# Antibody variants against ferrous iron transport protein A

The target, ferrous iron transport protein A: MRRRHRGGRRGHQHGHGKARDLYGACVGKQYTVEEVPATALLSCLGICPKSVVRKKYCYRMGGPVLLQVGSREVAVGKDIASQIIVREV

The starting Fv, numbered sequentially along its heavy (H:) and light (L:) chains: VH: EVQLVQSGGDLVQPGGSLRLSCAVSGFTIRKYIMTWVRQAPGRGLEWVSLIWEVGVPDYADSVKGRFTISRDNSKNTLYLQMNSLRVEDTAVYYCARYNDDEDSSGYLEYWGQGTLVTVSS VL: DIQMTQSPSALSASVGDRVTITCQASQDIRDYLNWYQQKPGKAPKLLIYDASKLHTGVPSRFSGGGSGTDFTFTISSLQPEDIATYYCHQVRELPGTFGQGTKVELK

Predicted structure:
């Protein structure tokens, strides 16, 4: 698998424990999911409130976010990732 | 010897469907961002769709919901399924591959020969 | 979407002339800009990437410059084989938009 670290995004940090969108969140950290858009697909992938995910990579050109969810890697598009609200663990 | 060999272009009526193929040799398509770019007769280039290495697709707004990019990794072939075709979809369609250099922003390094799709009432 | 405005739309020049084409982005794209050459009936060919870097095998008479929103593409001494249409292409974000093209013809 080829990874594109050049496309990674650092989120704006506004203070300790602040919730923010997953797309803008810093790469390489773990997050607790607080909110998800209403879709059965995310819950089937293990992405639901109180889940812990790690943001592994953000593809260039506004591409998807690569997450570690348990033992699985899951790719989530920018539009959906921008609607997922997380808090740093 | 990288080659991208395209097929599937045709004359179709509005509302029709067509599947374009881009058969690849010289690299494994699963490892790369693969792209469709089109060019209406006498016009400029327009990005249509791409598929990321991890299999996530993205589409231009003008084709979203009507076109589906896909790949068959066992056949090393990229596809574009085009449904609900419109006259304005008339163009030469190119498949292309982005470079794999992480230190560059990205460029379309290899291109297919193009295939003409004509949508005519 | 990021709009790419290319100038001029067409030009005529003699062999040996210096040719300059400009491309303006509607917002900052840093150096995420590429230049392609397209001859009639052929697929585009990459010449310049990352605004100023020459792709392998591209003659040194081709050059690119600029960053942010204003970019230039230059052929220092036009050759007969350079007759083509040239496109800029931004890759800062999707949709990766092209300029409308510049047709270069012999005078």
């Amino acid at each position: 698998m080829r990874r594109r670290h050049r496309g990674g995004r650092r989120g704006h940090q506004h203070g300790h424990g602040k919730a923010r969108d997953l797309y803008g969140a810093c790469v390489g950290k773990q997050y607790t999911v607080e909110e998800v858009p209403a879709t059965a697909l995310l819950s089937c992938l293990g992405i639901c409130p109180k889940s812990v995910v790690r943001k592994k990579y953000c593809y260039r050109m506004g591409g998807p976010v690569l997450l570690q969810v348990g033992s699985r890697e899951v790719a989530v598009g920018k539009d959906i990732a921008s609607q997922i609200i997380v808090r740093e663990v | 010897e990288v080659q991208l060999v395209q097929s599937g272009g045709d004359l179709v009526q509005p509302g029709g469907s067509l599947r374009l193929s881009c058969a690849v040799s010289g690299f494994t398509i699963r490892k790369y961002i693969m792209t469709w770019v089109r060019q209406a007769p006498g016009r400029g280039l327009e990005w249509v769709s791409l598929i990321w290495e991890v299999g996530v697709p993205d589409y231009a707004d003008s084709v979203k919901g009507r076109f589906t990019i896909s790949r068959d990794n066992s056949k090393n072939t990229l596809y574009l399924q085009m449904n609900s075709l419109r006259v304005e979809d008339t163009a030469v369609y190119y498949c292309a591959r982005y470079n794999d250099d992480e230190d560059s922003s990205g460029y379309l390094e290899y291109w297919g020969q193009g295939t003409l799709v004509t949508v005519s009432s | 979407d990021i709009q790419m405005t290319q100038s001029p739309s067409a030009l005529s020049a003699s062999v040996g002339d210096r040719v300059t084409i400009t491309c303006q982005a509607s917002q900052d794209i840093r150096d995420y800009l590429n230049w392609y050459q397209q001859k009639p009936g052929k697929a585009p060919k990459l010449l310049i990437y990352d605004a100023s870097k020459l792709h392998t095998g591209v003659p040194s008479r081709f050059s690119g410059g600029g960053s942010g929103t204003d970019f230039t593409f230059t052929i220092s001494s036009l050759q007969p084989e350079d007759i083509a249409t040239y496109y800029c292409h931004q890759v800062r974000e999707l949709p990766g938009t092209f300029g409308q093209g510049t047709k270069v013809e012999l005078k």

Every structure and outcome here is a prediction, with no affinity measurement behind it.

## CDR-H2 and its neighbours

Our first mutant changed H:Trp52 to Val, H:Val56 to Ala and H:Ser105 to Tyr. On the target, whose residues carry no prefix, the tryptophan had covered Tyr59, Arg60, Met61, Gly63 and Pro64. The valine had rested on Pro64, and the serine had grazed Arg60. The mutant was predicted to be severely damaging, and no reliable binding pose emerged. Shrinking both CDR-H2 side chains probably removed too much packing surface, though the new tyrosine could have contributed.

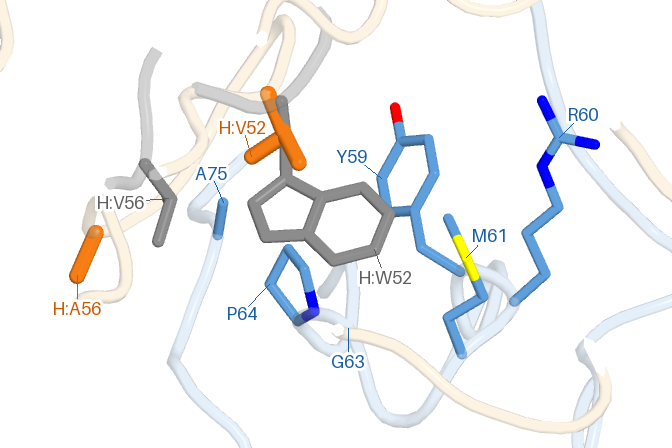
H:Trp52 to Val and H:Val56 to Ala, overlaid on the parent's pose, with old side chains gray, new ones orange and target residues, including Tyr59 and Pro64, blue. Each close-up shows one of several predicted models, with close polar atoms joined by dashes; the description keeps to bonds found in a majority of the models.

Next came H:Glu102 to Leu, H:Ser104 to Val and L:Tyr32 to Trp. The glutamate had brushed Arg2 and Arg3, the serine had brushed Arg60, and the tyrosine had no steady partner. These substitutions were predicted to be tolerated, with no real gain. In a shifted pose, L:Trp32 lay against Arg60 and the backbone of H:Val104 hydrogen-bonded to it. H:Trp52 and H:Asn99 let go of that arginine, so gains and losses may have cancelled.

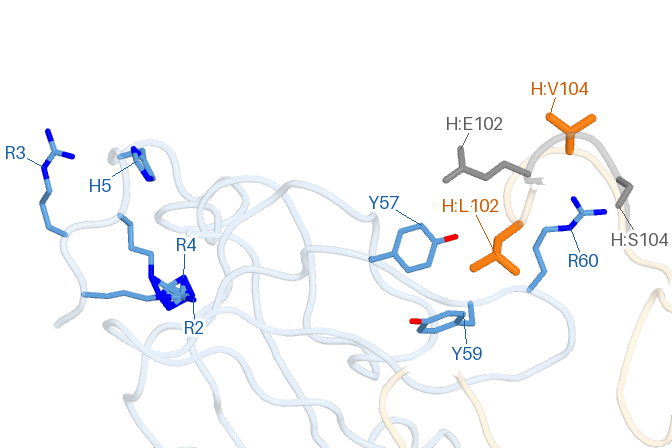
H:Glu102 to Leu and H:Ser104 to Val, with target Arg2, Arg3, Tyr57, Tyr59 and Arg60.

We then tried H:Trp52 to Tyr, H:Glu102 to Asp and L:Leu94 to Thr. The tryptophan spanned the Tyr59 to Pro64 stretch, the glutamate was peripheral, and the leucine shared a backbone hydrogen bond with Met61. This mutant outperformed the start in silico and became the parent sequence. H:Tyr52 kept much of the packing and added hydrogen bonds to the backbone of Arg60 and Gly63. H:Asp102 hydrogen-bonded to Tyr57, while L:Thr94 preserved the Met61 bond. The added polar contacts plausibly helped, though no substitution was tested alone.

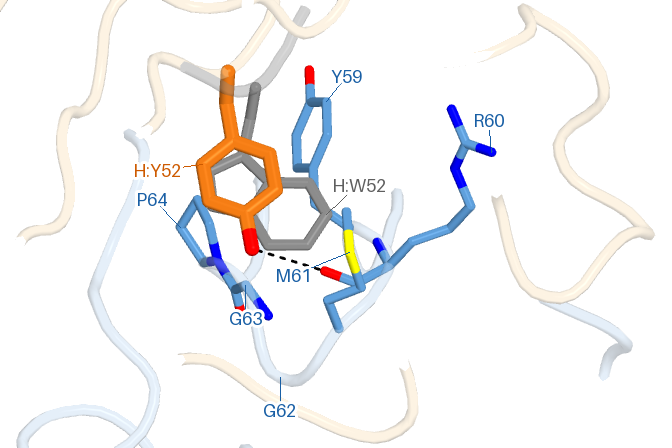
H:Trp52 to Tyr, beside target Tyr59 through Pro64.

From that parent came H:Tyr52 to Ala, H:Val56 to Tyr and H:Gly106 to Leu. The tyrosine had supplied both packing and hydrogen bonds, the valine had met Pro64, and the glycine had skimmed Arg60. The prediction was a sharply destabilized complex, again without a credible pose. Both mutants lacking a ring at H:52 had now lost their pose, suggesting that this surface needed a broad, flat partner.

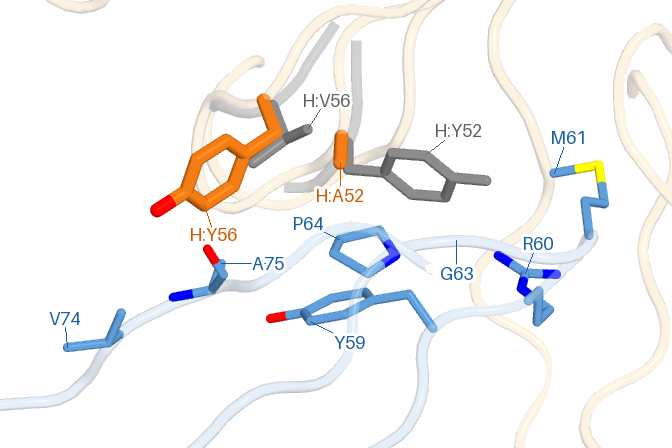
H:Tyr52 to Ala and H:Val56 to Tyr, overlaid on the parent's pose near target Tyr59, Gly63 and Pro64.

Another mutant paired H:Tyr52 to Trp with H:Tyr98 to Phe, the latter at a CDR-H3 position resting against Met61. The pair was predicted to be advantageous and was carried forward. The restored tryptophan covered Tyr59, Met61, Gly63 and Pro64, and hydrogen-bonded to the Arg60 backbone. H:Phe98 stayed on Met61, joined by H:Leu50 and L:Thr94. A more nonpolar enclosure probably suited the greasy methionine side chain.

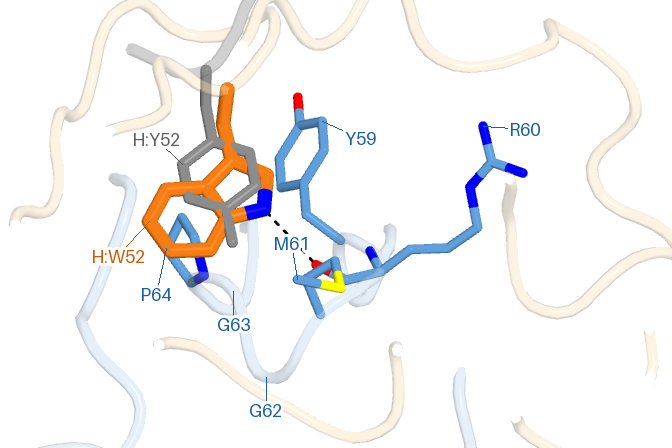
H:Tyr52 to Trp, with target Tyr59, Arg60, Met61 and Pro64.

## CDR-H3 and CDR-L3 around the target loop

H:Asp100 to Tyr and H:Gly106 to Phe altered positions that had only grazed Arg60. In silico, this mutant underperformed the parent sequence by a wide margin. The new tyrosine reached Tyr59, and the phenylalanine met Arg60 and Met61. But the pose moved, and H:Trp52 and H:Asn99 lost their hydrogen bonds to Arg60. The rings may have found room only by displacing the loop that carries Arg60 and Met61.

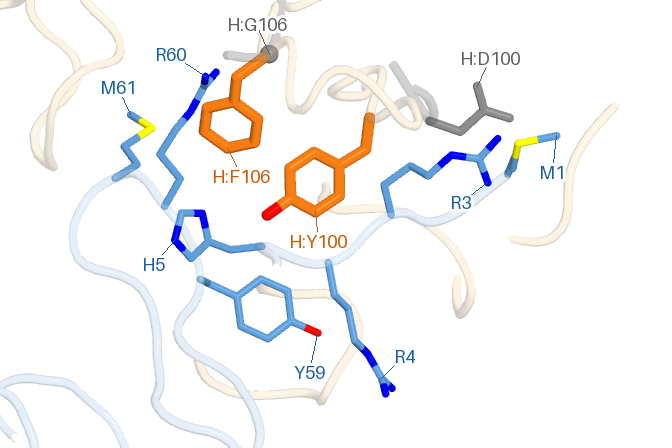
H:Asp100 to Tyr and H:Gly106 to Phe near target Tyr59, Arg60 and Met61, with the parent overlaid on the new pose.

We next combined H:Val54 to Leu with L:Arg92 to Trp. The valine had sat against Tyr59 and Ala75, while the arginine had lightly touched Met61 and Gly62. The combination was predicted to be highly damaging. The binder shifted, with the leucine now on Tyr57 and Tyr59 and the new tryptophan on Arg3 and Lys78. H:Trp52 came away from Met61 and Gly63, so central packing had apparently been traded for outlying contacts.

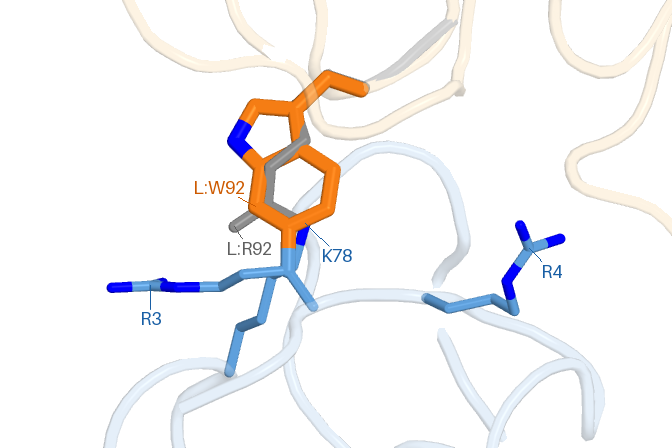
L:Arg92 to Trp near target Arg3, Arg4 and Lys78, with the parent overlaid on the new pose.

Then came H:Ser104 to Gly, H:Ser105 to Asn and L:Glu93 to Pro. Both serines had been marginal neighbours of Arg60, whereas the glutamate had formed a salt bridge with Lys78 in a target helix. These changes were predicted to destabilize the complex greatly. The new residues made only faint contacts, the salt bridge vanished, and H:Trp52 lost its Arg60 bond as the pose shifted. Losing the charge, or constraining CDR-L3 with proline, could have been responsible.

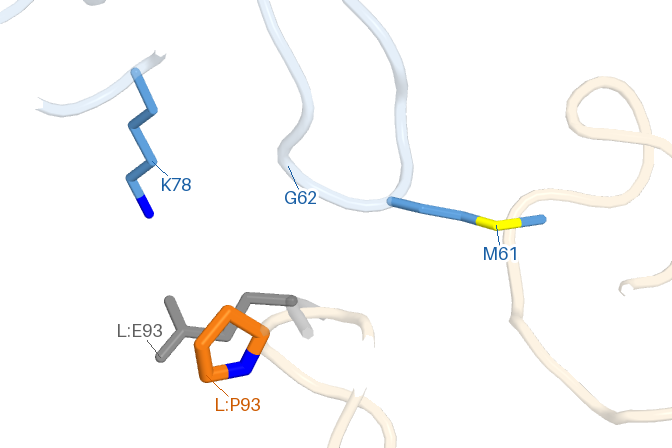
L:Glu93 to Pro, with target Met61, Gly62 and Lys78.

H:Ile33 to Thr, H:Ser104 to Gly and H:Gly106 to Val all involved residues at the fringe of Arg60. This mutant performed about level with the parent in silico. The valine nestled against Arg60 and Met61, but in the altered pose L:Val91 and L:Thr94 no longer pressed on Met61. One set of nonpolar contacts seemed to have replaced another.

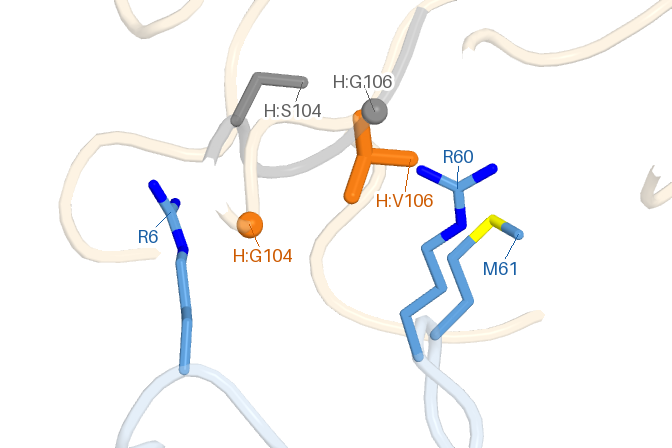
H:Gly106 to Val and H:Ser104 to Gly near target Arg60 and Met61, with the parent overlaid on the new pose.

The following mutant carried H:Asn99 to Gln, L:Val91 to Arg and L:Arg92 to Tyr. The asparagine had held Arg60 through both backbone and side chain, the valine had leaned on Met61, and the arginine had skirted Met61 and Gly62. The set was predicted to be damaging. All the replacements made only glancing contact. Glutamine was perhaps too long for the hydrogen-bond geometry, and a charged arginine was probably a poor neighbour for methionine.

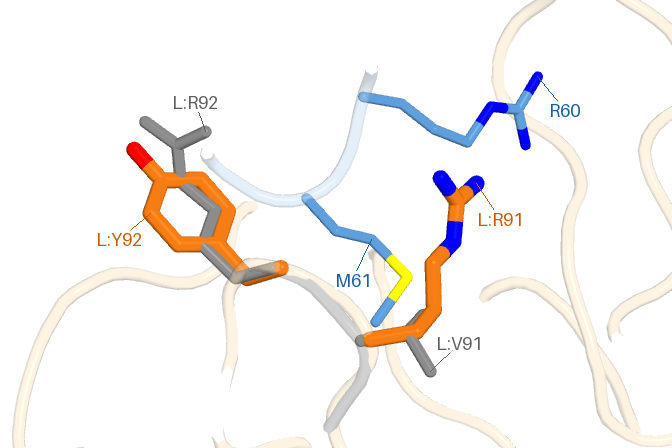
L:Arg92 to Tyr and L:Val91 to Arg near target Arg60 and Met61, with the parent overlaid on the new pose.

We returned to the fringe of Arg60 with H:Ile33 to Thr, H:Asp100 to Glu and H:Ser104 to Gly. The modelled complex was neither stabilized nor destabilized appreciably. The longer H:Glu100 lay along Arg60 and hydrogen-bonded to its backbone and to Tyr57, and H:Gly104 also bonded to Arg60. As the pose shifted, H:Asn99 lost its own bonds, suggesting that CDR-H3 had more than one way to hold this arginine.

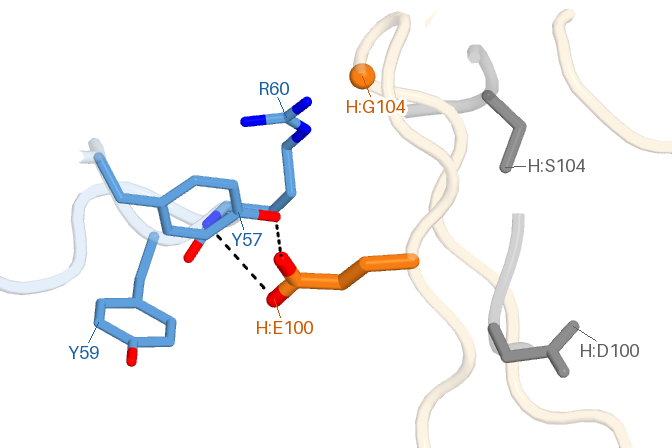
H:Asp100 to Glu and H:Ser104 to Gly, with target Tyr57, Tyr59 and Arg60.

Next were H:Asp102 to His, H:Ser104 to Asp and L:Arg92 to Trp. The aspartate had hydrogen-bonded to Tyr57, and the others had only brushed the loop. The substitutions were predicted to be tolerated, without improving on the parent. The Tyr57 bond disappeared, but H:Asp104 formed a salt bridge with Arg6, L:Trp92 met Arg10, and H:Asp101 paired with Arg60. Contacts with the arginine-rich N-terminus brought no net benefit, perhaps because such segments tend to be flexible. L:Trp92 was evidently not damaging in every setting.

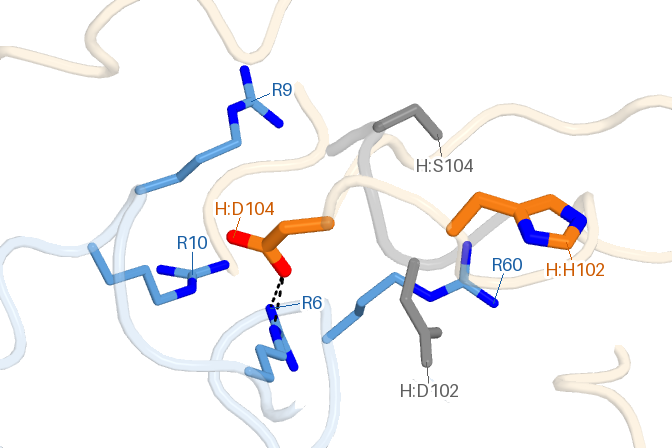
H:Ser104 to Asp and H:Asp102 to His near target Arg6, Arg9, Arg10 and Arg60, with the parent overlaid on the new pose.

Another mutant brought together H:Gly106 to Tyr, L:Arg92 to Lys and L:Gly96 to Asp. The heavy-chain glycine had skimmed Arg60, and both light-chain residues had skimmed Met61. It underperformed in silico. The tyrosine lay against Arg60 and Met61, but the pose moved and H:Trp52 and H:Asn99 lost their Arg60 bonds. This echoed the phenylalanine mutant, suggesting that a ring was too bulky at H:106.

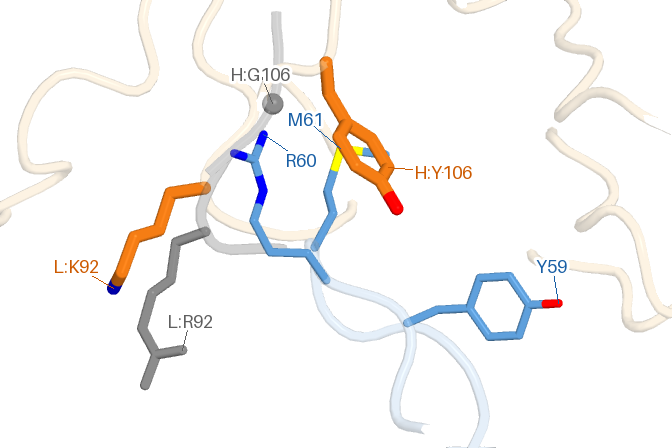
H:Gly106 to Tyr and L:Arg92 to Lys, with target Tyr59, Arg60 and Met61.

## The surface from Tyr57 to Pro64

We then made H:Ile33 to Thr, H:Glu53 to Pro and H:Gly106 to Val. The glutamate had rested on Tyr59, while the isoleucine and glycine had grazed Arg60. This mutant was predicted to stabilize the complex and became the parent sequence. Proline kept the Tyr59 contact, and valine fitted against Arg60 and Met61 without moving the pose, although H:Leu50 and H:Trp52 left Met61. The backbones of H:Asp100 and H:Asp101 gained bonds to Arg60 and Tyr57, respectively. The same threonine and valine had been neutral alongside H:Gly104, so the gain may have depended on proline stiffening CDR-H2, on retaining H:Ser104, or on both.

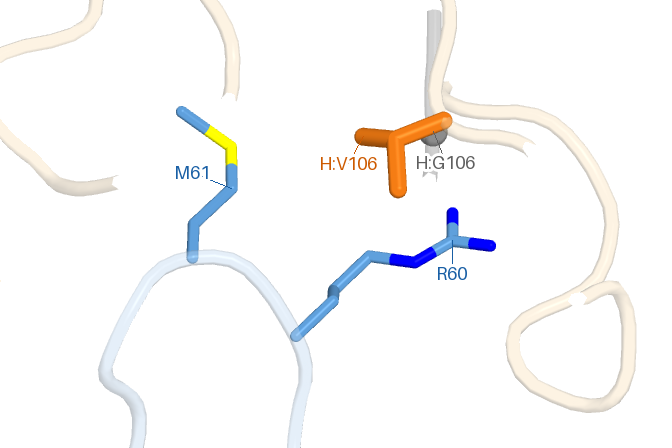
H:Gly106 to Val, with target Arg60 and Met61.

On this parent we tried H:Phe98 to Ile, H:Asn99 to Ser and H:Asp102 to Ile. The original residues had engaged Met61, Arg60 and Tyr57, respectively. The prediction was that the changes were damaging. H:Ile98 hardly reached the loop, the serine kept only the backbone bond to Arg60, and H:Ile102 found no steady partner. Several modest losses had probably added up.

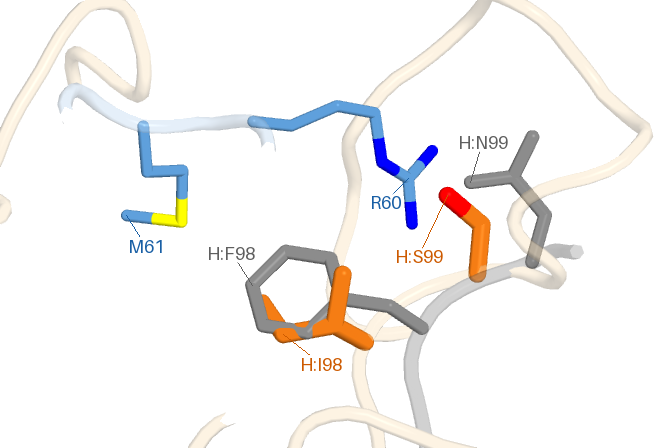
H:Asn99 to Ser and H:Phe98 to Ile, with target Arg60 and Met61.

In CDR-L3 we changed L:Val91 to Phe, L:Thr94 to Gln and L:Gly96 to Val. All had neighboured Met61: the valine by packing, the threonine by packing and a backbone hydrogen bond, and the glycine only faintly. The mutant underperformed its parent in silico. L:Phe91 and L:Val96 both pressed on Met61, but the glutamine lost the backbone bond. The extra bulk may have pushed that part of CDR-L3 out of register.

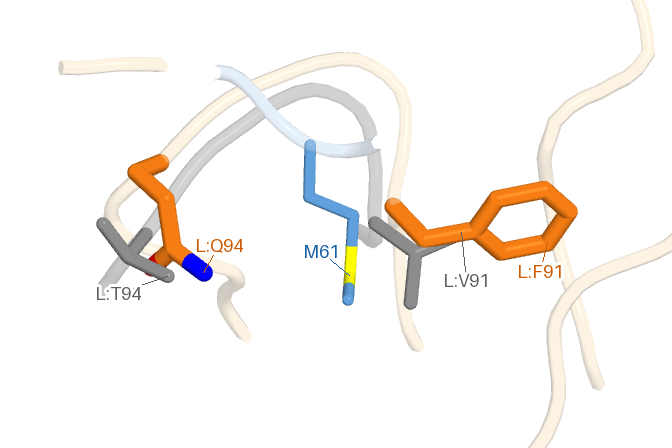
L:Thr94 to Gln and L:Val91 to Phe, around target Met61.

Then came H:Pro53 to Ile, H:Val106 to Trp and L:Glu93 to Phe. The proline had met Tyr59, the valine had met Arg60 and Met61, and the glutamate now only brushed Met61, Gly62 and Lys78. A large destabilization of the complex was predicted. The new tryptophan still touched the loop, but the pose shifted and the isoleucine lost Tyr59. H:Phe98 left Met61, and H:Trp52 and H:Asn99 each lost a bond to Arg60. Once again, a ring at H:106 appeared to crowd the interface.

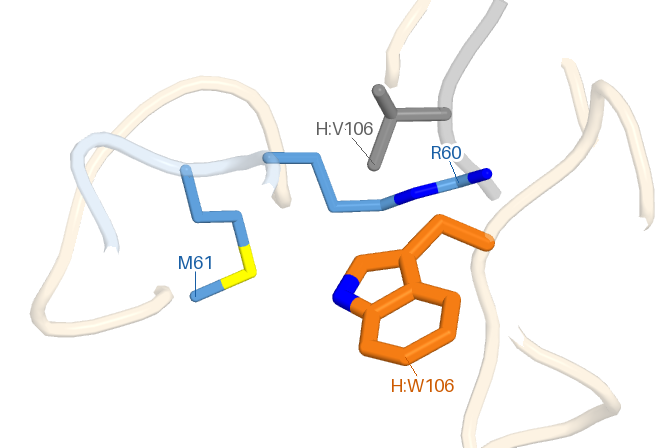
H:Val106 to Trp, with target Arg60 and Met61.

We also tested H:Trp52 to Tyr, H:Asp101 to Gln and L:Glu93 to Gly. The tryptophan had covered Tyr59, Gly63 and Pro64, the aspartate had formed a salt bridge with Arg60, and the glutamate had lain loosely near Lys78. This mutant was predicted to be damaging. Tyrosine preserved the packing and the bond to the Arg60 backbone. Glutamine lay against Tyr57, Tyr59 and Arg60 but could not form a salt bridge. Removing negative charges that faced a basic target seemed the likeliest cause.

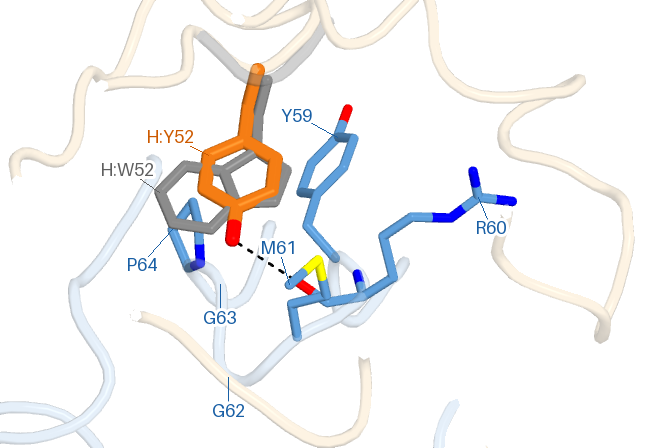
H:Trp52 to Tyr, with target Tyr59, Arg60, Gly63 and Pro64.

## What the target wanted

The best design far outperformed the start in silico and had a confidently modelled interface. It carried H:Ile33 to Thr, H:Glu53 to Pro, H:Tyr98 to Phe, H:Glu102 to Asp, H:Gly106 to Val and L:Leu94 to Thr.

Its sequence was: VH: EVQLVQSGGDLVQPGGSLRLSCAVSGFTIRKYTMTWVRQAPGRGLEWVSLIWPVGVPDYADSVKGRFTISRDNSKNTLYLQMNSLRVEDTAVYYCARFNDDDDSSVYLEYWGQGTLVTVSS VL: DIQMTQSPSALSASVGDRVTITCQASQDIRDYLNWYQQKPGKAPKLLIYDASKLHTGVPSRFSGGGSGTDFTFTISSLQPEDIATYYCHQVRETPGTFGQGTKVELK

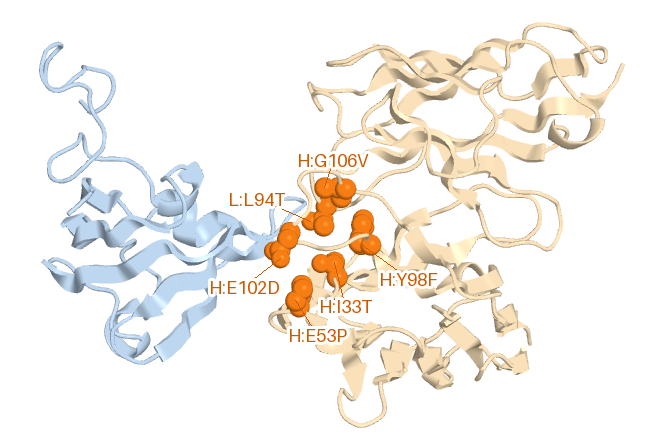
The whole final complex, with the target pale blue, the binder pale orange and side chains that differ from the start as orange spheres.

Because substitutions always came in groups, the preference at each position remained an inference. Over the target strands, the predictions favored an aromatic at H:52, tryptophan or tyrosine, that covered Tyr59, Gly63 and Pro64 and hydrogen-bonded to the Arg60 backbone. Compact nonpolar residues completed that surface: H:Pro53 on Tyr59, H:Val54 on Tyr59 and Ala75, and H:Val56 on Pro64.

Around Arg60, they favored a polar, acidic CDR-H3, with hydrogen bonds from H:Asn99 and the loop's backbone, a salt bridge from H:Asp101, and H:Asp102 reaching Tyr57. Around Met61, they favored a snug nonpolar pocket of H:Phe98, H:Val106 and L:Val91, with L:Thr94 adding packing and a backbone hydrogen bond.

The predictions argued against small side chains at H:52, aromatic rings at H:106, and crowding or charging the Met61 pocket. Every mutant that replaced L:Glu93 also fared worse, and reaching for the N-terminal arginines brought no net gain. Added contacts paid off in the models only when the binder kept its pose on the Arg60 and Met61 loop.